# Nanobody edits against Arabidopsis mitochondrial acyl carrier protein 1

Target, mitochondrial acyl carrier protein 1 from Arabidopsis thaliana: SSHDDHLSREAVVDRVLDVVKSFPKVDPSKVTPEVHFQNDLGLDSLDTVEIVMAIEEEFKLEIPDKEADKIDSCSLAIEYVYNHPMSS

Starting nanobody: QVQLVESGGGLVQAGGSLRLSCAASGFTSSITFMNWFRRAPGKEREFVAAIFLKGDITFYTDSVQGRFTISRDHAKNTVSLQMNSLRPEDTAVYYCAATVSRGDTRYRYWGQGTRVTVSA

In silico complex, binder last:
Amino acid sequence: SSHDDHLSREAVVDRVLDVVKSFPKVDPSKVTPEVHFQNDLGLDSLDTVEIVMAIEEEFKLEIPDKEADKIDSCSLAIEYVYNHPMSS
Amino acid sequence: QVQLVESGGGLVQAGGSLRLSCAASGFTSSITFMNWFRRAPGKEREFVAAIFLKGDITFYTDSVQGRFTISRDHAKNTVSLQMNSLRPEDTAVYYCAATVSRGDTRYRYWGQGTRVTVSA
């Protein structure tokens, strides 16, 4: 529902960054709220899907597997999670 | 600042199809998600389908997966729900919703709803 107290945008940012930093291939010092997974972190499409799936698990949200590679940056992941209709 | 108007509801026999539309006006450039919810008689409003407007990522509740398709028309700020293979349990008032994010604040706007009745 849209009326409960929700995670702040800041909390969503912090948790998304923590998930991304936890990946073995990721240099944590390069992770920013705007970072692009492939262009900035050198990850491939499979890595991108794996990171998005980990974000899905962290927030208990569904992101269809076939759509996961469309979330290609931290900024998109943050917007998706924060604005998700079920994230209340 | 965002107004939503649903249309396309009506009466249809089971197995039939309907297409719902939702026209958005106002500050539409800040919309991040558009969604369909429904409320059947005596039940709480439940999620049906969503589209994330940055990339047109769509997802659906399990009971409509494969039968309903959410889509949008960028030129008209319109979101549609194509409902195929309708069942009597799809009978409900269908509501369009939009999520707007401005800074650290999230707003959700609702339409008035359009009634869909599926007869056996």
């Amino acid at each position: 529902s849209s009326h409960d107290d929700h995670l702040s945008r800041e909390a969503v940012v912090d948790r998304v960054l923590d998930v991304v930093k936890s990946f073995p291939k990721v240099d944590p010092s390069k992770v920013t709220p705007e970072v692009h997974f492939q262009n900035d972190l050198g990850l491939d499409s499979l890595d991108t899907v794996e990171i998005v799936m980990a974000i899905e698990e962290e927030f208990k949200l569904e992101i269809p597997d076939k759509e996961a590679d469309k979330i290609d940056s931290c900024s998109l992941a943050i917007e998706y999670v924060y604005n998700h209709p079920m994230s209340s | 600042q965002v107004q939503l108007v649903e249309s396309g509801g009506g009466l249809v026999q089971a197995g039939g199809s309907l297409r719902l539309s939702c026209a958005a006006s106002g500050f539409t450039s800040s919309i991040t998600f558009m969604n369909w919810f429904r409320r059947a008689p005596g039940k709480e409003r439940e999620f049906v389908a969503a589209i994330f407007l940055k990339g047109d990522i769509t997802f659906y509740t399990d009971s409509v997966q494969g039968r309903f398709t959410i889509s949008r028309d960028h030129a008209k700020n319109t979101v549609s729900l194509q409902m195929n293979s309708l069942r009597p349990e799809d009978t409900a008032v269908y509501y369009c919703a939009a999520t707007v994010s401005r800074g650290d604040t999230r707003y959700r706007y609702w339409g008035q709803g359009t009634r869909v009745t599926v007869s056996a």

The site lies mostly toward the target's C-terminus, covering helical residues such as L76, E79, Y80, Y82 and N83 and the loop from H84 to S87. Binder F33, F52 and F59 gather around target Y80, while CDR3 meets target Y82 and N83. Numbering is sequential along each chain, with no antibody scheme applied.

Every structure and binding effect here is computed rather than measured. Each mutant is made from and compared with the reference, the best design so far.

## G55A

With G55A, predicted binding improves, and this mutant becomes the reference. The CDR2 residue only grazes target K70, before and after. Elsewhere, binder R106 gains a salt bridge with target D4, and binder K54 loses one with target E79. That trade does not clearly explain the gain; alanine may help by making the loop less flexible.

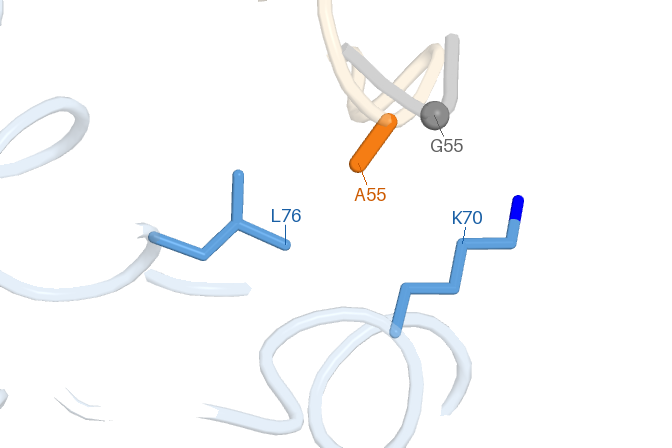
G55A beside target K70 and L76, with the old side chain gray, the new one orange and target residues blue. Here and below, any dashes link polar atoms that lie close in one sampled model; the description keeps to bonds found in a majority of the models.

## T105E

Trying T105E, binding holds steady, per the model, and the reference stands. In CDR3, threonine brushes target Y82, whereas the longer glutamate rests against target H3. Binder A50 gains contact with target P85, but binder S101 loses a hydrogen bond to target N83, so the small shifts may cancel.

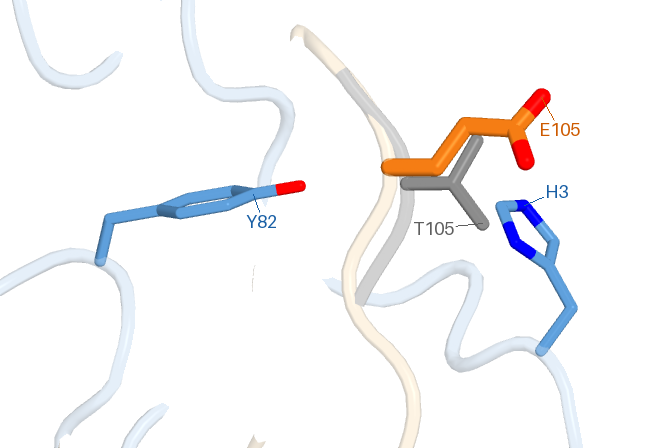
T105E with target H3 and Y82.

## T32V

Per the model, binding after T32V moves neither up nor down, so T32 stays. This CDR1 threonine both touches and hydrogen-bonds to target N83. Valine has a similar shape without the hydroxyl and keeps only the packing. The bond appears dispensable, although a restored salt bridge between binder K54 and target E79 could be compensating.

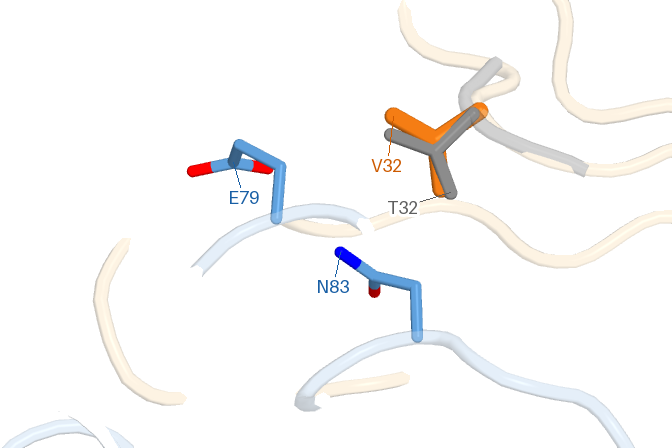
T32V with target E79 and N83.

## K54N

With K54N, predicted binding is unaffected, and the edit is not kept. The CDR2 lysine lies against target L76, which the shorter, polar asparagine hardly reaches. Neither lysine's charge nor its contact seems to contribute much in this reference.

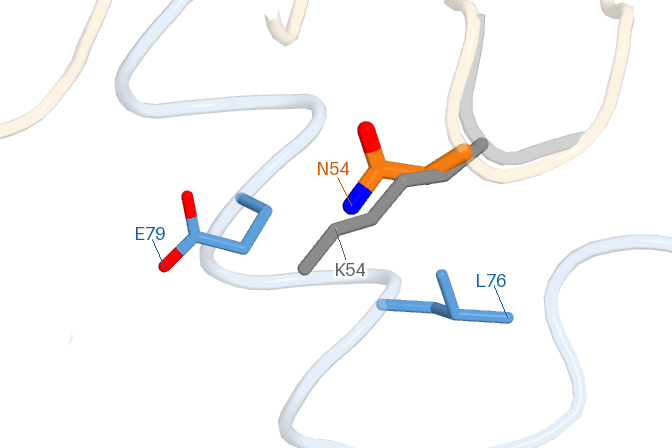
K54N near target L76 and E79.

## F52I

Trying F52I, binding drops sharply, per the model, and the reference keeps F52. Its ring, in CDR2, sits against target L76, E79 and Y80. With isoleucine, the nanobody cannot be placed reliably, so no new contacts can be read. Hydrophobicity alone seems insufficient where a broad, flat ring fits.

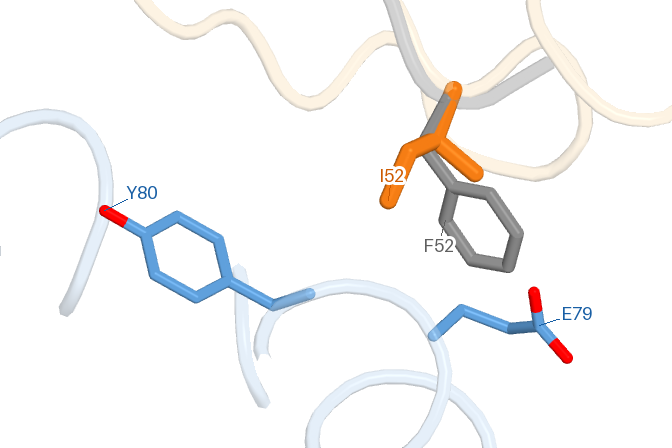
F52I with target E79 and Y80, the old binder overlaid on the new pose.

## F52N

Per the model, binding after F52N falls far below the reference, and the edit is dropped. Again the binding geometry is uncertain. A small polar amide is probably a poor substitute for the ring against the nonpolar surfaces of target L76 and Y80.

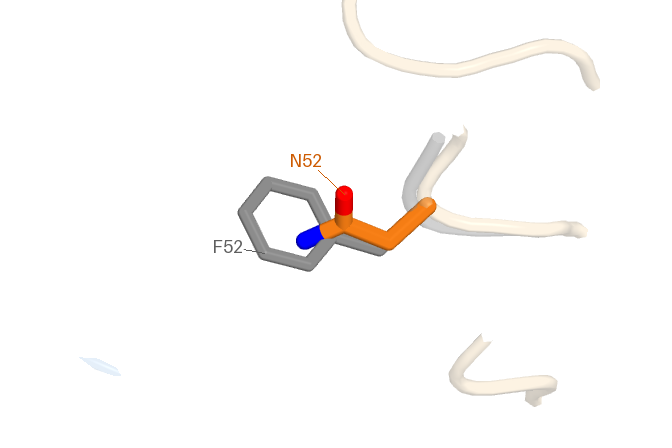
F52N with the old binder overlaid on the new pose and no target residue near enough to draw.

## S101T

With S101T, predicted binding suffers, so S101 remains. Both side chains hydrogen-bond from CDR3 to target N83. Elsewhere, binder D104 comes near the like-charged target E10, binder I57 loses contact with target Y80, and binder R106 loses its salt bridge with target D4. The extra methyl may shift the loop unfavorably, despite new hydrogen bonds to target Y82 and H84.

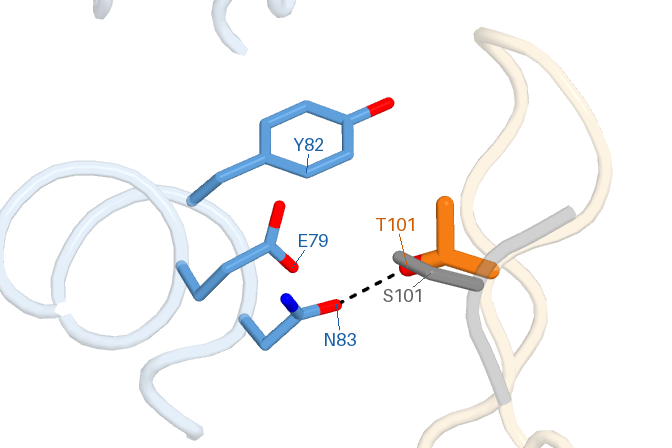
S101T with target E79, Y82 and N83.

## R108D

Trying R108D, binding rises, per the model, and the edit joins G55A in the reference. This CDR3 position is peripheral: arginine skims target P85, and aspartate skims target S2. The salt bridge from binder R106 to target D4 disappears, so it is evidently not essential. The contacts do not explain why the charge reversal helps.

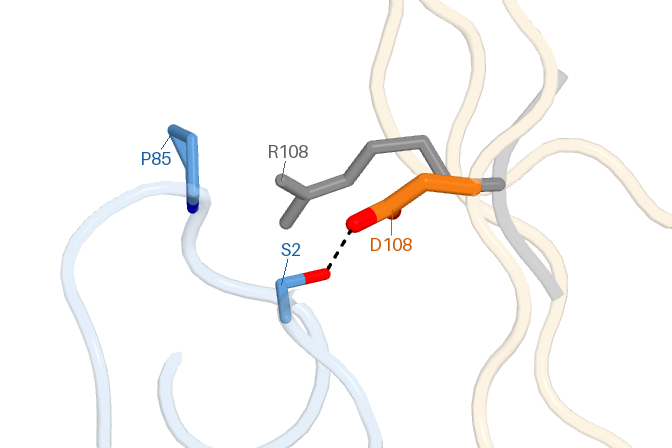
R108D with target S2 and P85.

## T105E on the R108D background

Per the model, binding after T105E again stays level, and the edit is left out. Threonine has only glancing contact with target H3 and Y82, while glutamate presses against H3 and hydrogen-bonds to it. Such a bond may do little more than replace those glutamate makes with water.

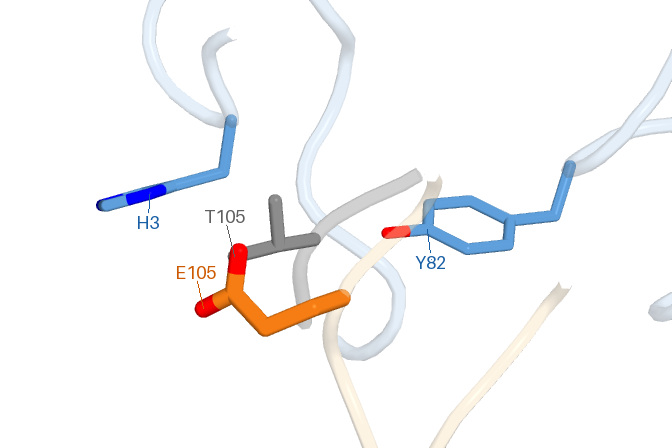
T105E shown with target H3 and Y82.

## K54L

With K54L, predicted binding improves, and the reference now carries G55A, R108D and K54L. Lysine contacts target L76; leucine lies against both L76 and E79, with no contact changes elsewhere. A branched hydrocarbon plausibly suits the target's leucine and the aliphatic stem of its glutamate. Since asparagine brings no gain here, nonpolar packing is a likelier cause than simply removing the charge.

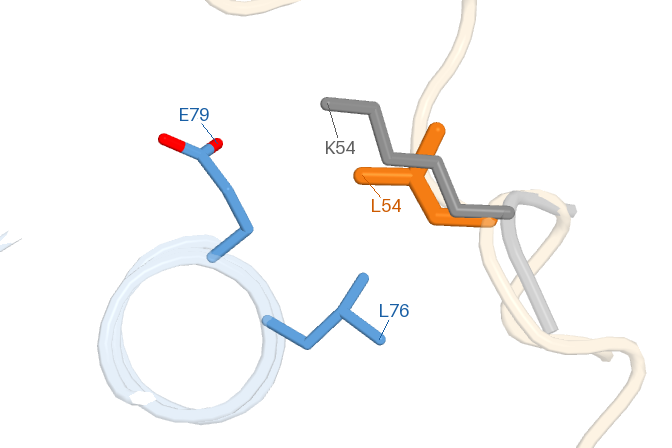
K54L beside target L76 and E79.

## F52K

Trying F52K, binding drops steeply, per the model, and F52 is retained. No dependable pose emerges once lysine replaces the ring against target L76, E79 and Y80. Lysine could in principle pair with E79, but the branched, polar and charged replacements all fare badly, pointing to a need for aromatic shape.

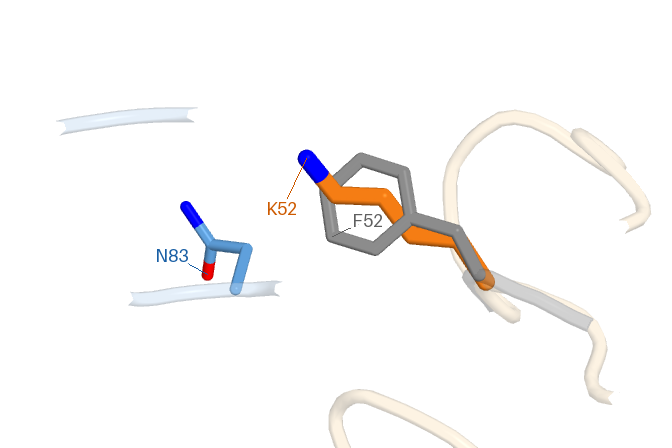
F52K with target N83, the old binder overlaid on the new pose.

## F59L

Per the model, binding after F59L is about level with the reference, which keeps F59. The CDR2 ring touches target P64, Y80, H84 and P85. Leucine holds all of these except Y80, which binder I57 picks up. A smaller hydrophobic residue seems adequate, perhaps because its neighbor covers the gap.

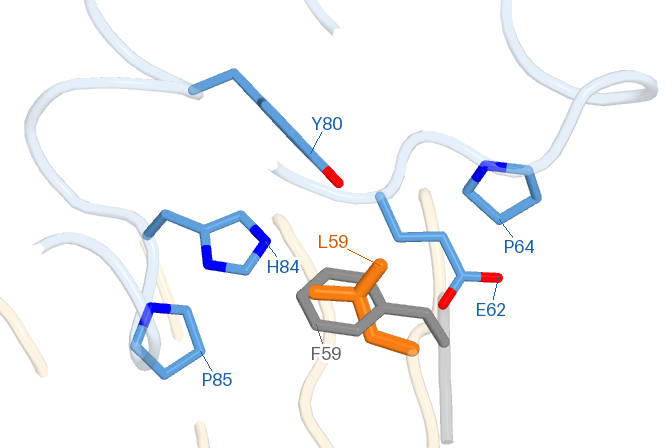
F59L among target E62, P64, Y80, H84 and P85.

## F33L

With F33L, predicted binding suffers greatly, and the edit is discarded. This CDR1 phenylalanine spans target Y80, N83, H84 and P85, where helix gives way to loop. The leucine mutant has no trustworthy placement. The swap tolerated at binder position 59 probably leaves too little surface to fill this central spot.

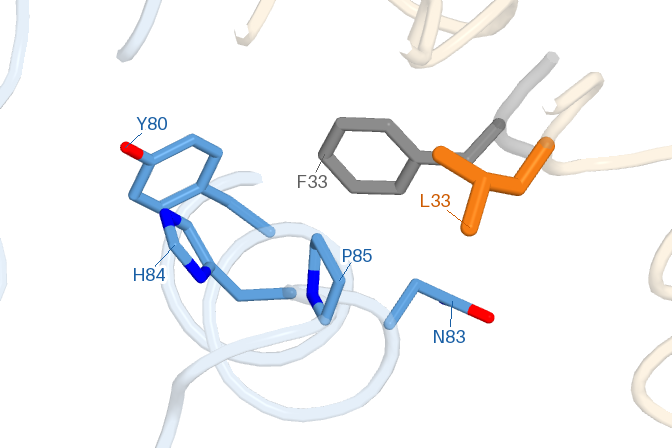
F33L with target Y80, N83, H84 and P85.

## T32A

Trying T32A, binding dips slightly, per the model, so T32 stays. Alanine still touches target N83 but loses the hydrogen bond. Among other shifts, binder F47 comes away from target P85 and binder L54 from target L76. Valine also lacks the bond and is tolerated, so the small cost may reflect lost bulk.

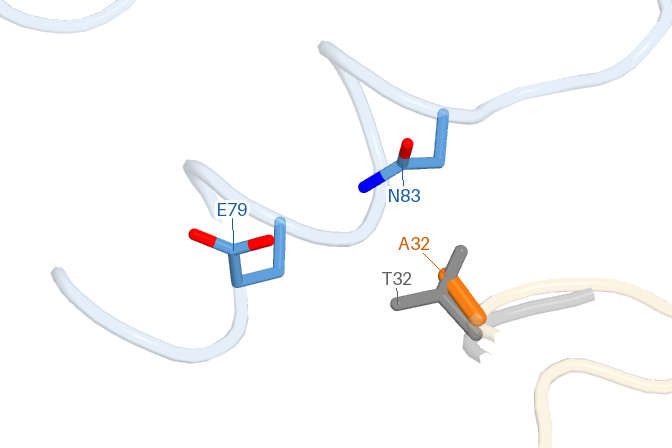
T32A with target E79 and N83.

## F33Q

Per the model, binding after F33Q moves far downward, and the reference is unchanged. The complex is too uncertain to show what replaces the ring's contacts with target Y80, N83, H84 and P85. Glutamine offers reach and hydrogen bonding but, like leucine, lacks the aromatic face this spot appears to need.

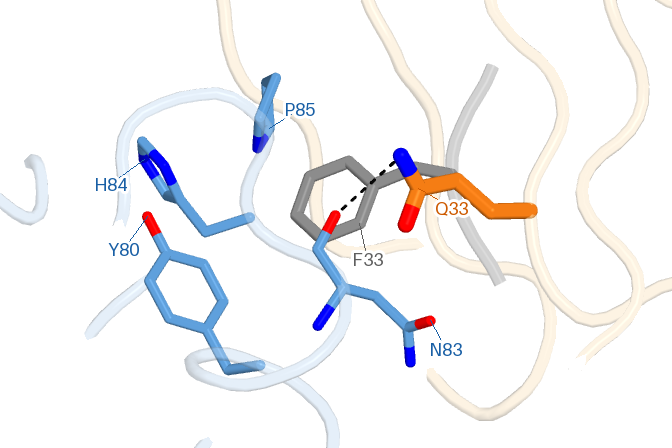
F33Q with target Y80, N83, H84 and P85.

## T99L

With T99L, predicted binding suffers severely, and T99 is retained. Threonine, near the base of CDR3, sits against target N83; leucine, though larger, makes only marginal contact with N83 and P85. Binder R106 loses its hydrogen bonds to target Y82, and binder F47 leaves target P85, while CDR2 gains contacts with target E67, K70 and Y80. The added bulk may tilt the nanobody out of its close fit.

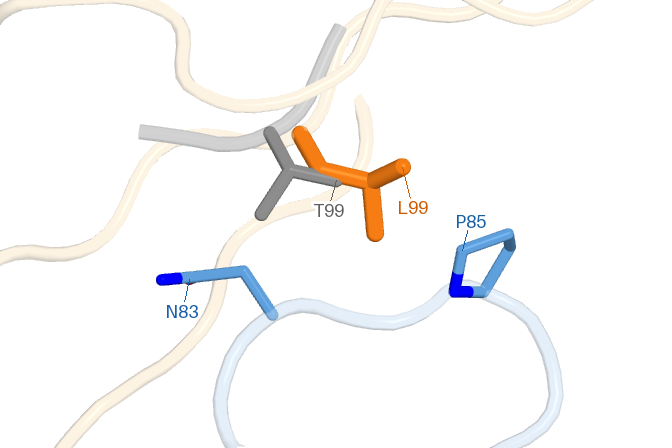
T99L with target N83 and P85.

## The design with K54L, G55A and R108D

The best design overall carries K54L, G55A and R108D. Its predicted binding is far better than that of the start, and its interface is modelled with confidence.

Final nanobody: QVQLVESGGGLVQAGGSLRLSCAASGFTSSITFMNWFRRAPGKEREFVAAIFLLADITFYTDSVQGRFTISRDHAKNTVSLQMNSLRPEDTAVYYCAATVSRGDTRYDYWGQGTRVTVSA

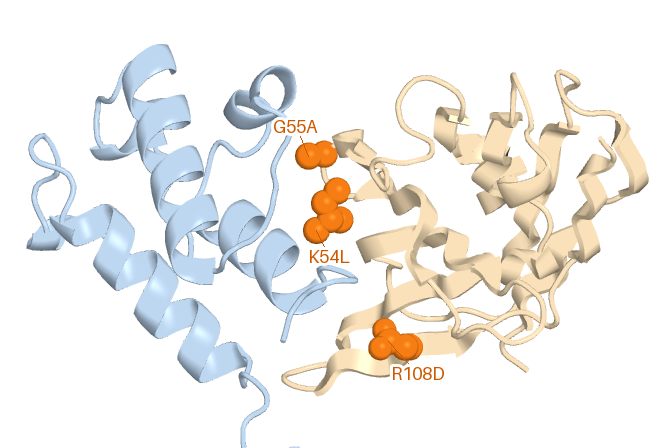
The final complex, with the target pale blue, the binder pale orange and side chains that differ from the start as orange spheres.

The predictions favor a binder with phenylalanine at positions 33 and 52, covering the target surface around L76, Y80 and P85. Around these rings they favor nonpolar support: leucine at 54 against target L76 and E79, and phenylalanine or leucine at 59. Binder N35, F47 and I57 extend the packing, and binder D104 and R106 hydrogen-bond to target Y82, though no edit tests these positions.

Facing target N83, the predictions favor compact binder side chains: threonine or valine at 32, threonine at 99 and serine at 101. At the rim they prefer alanine at 55 and aspartate at 108, for reasons the contacts leave open, and are indifferent to glutamate at 105. The edits to avoid are those that enlarge 99 or 101, or exchange the ring at 33 or 52 for a nonaromatic side chain, even a hydrophobic one.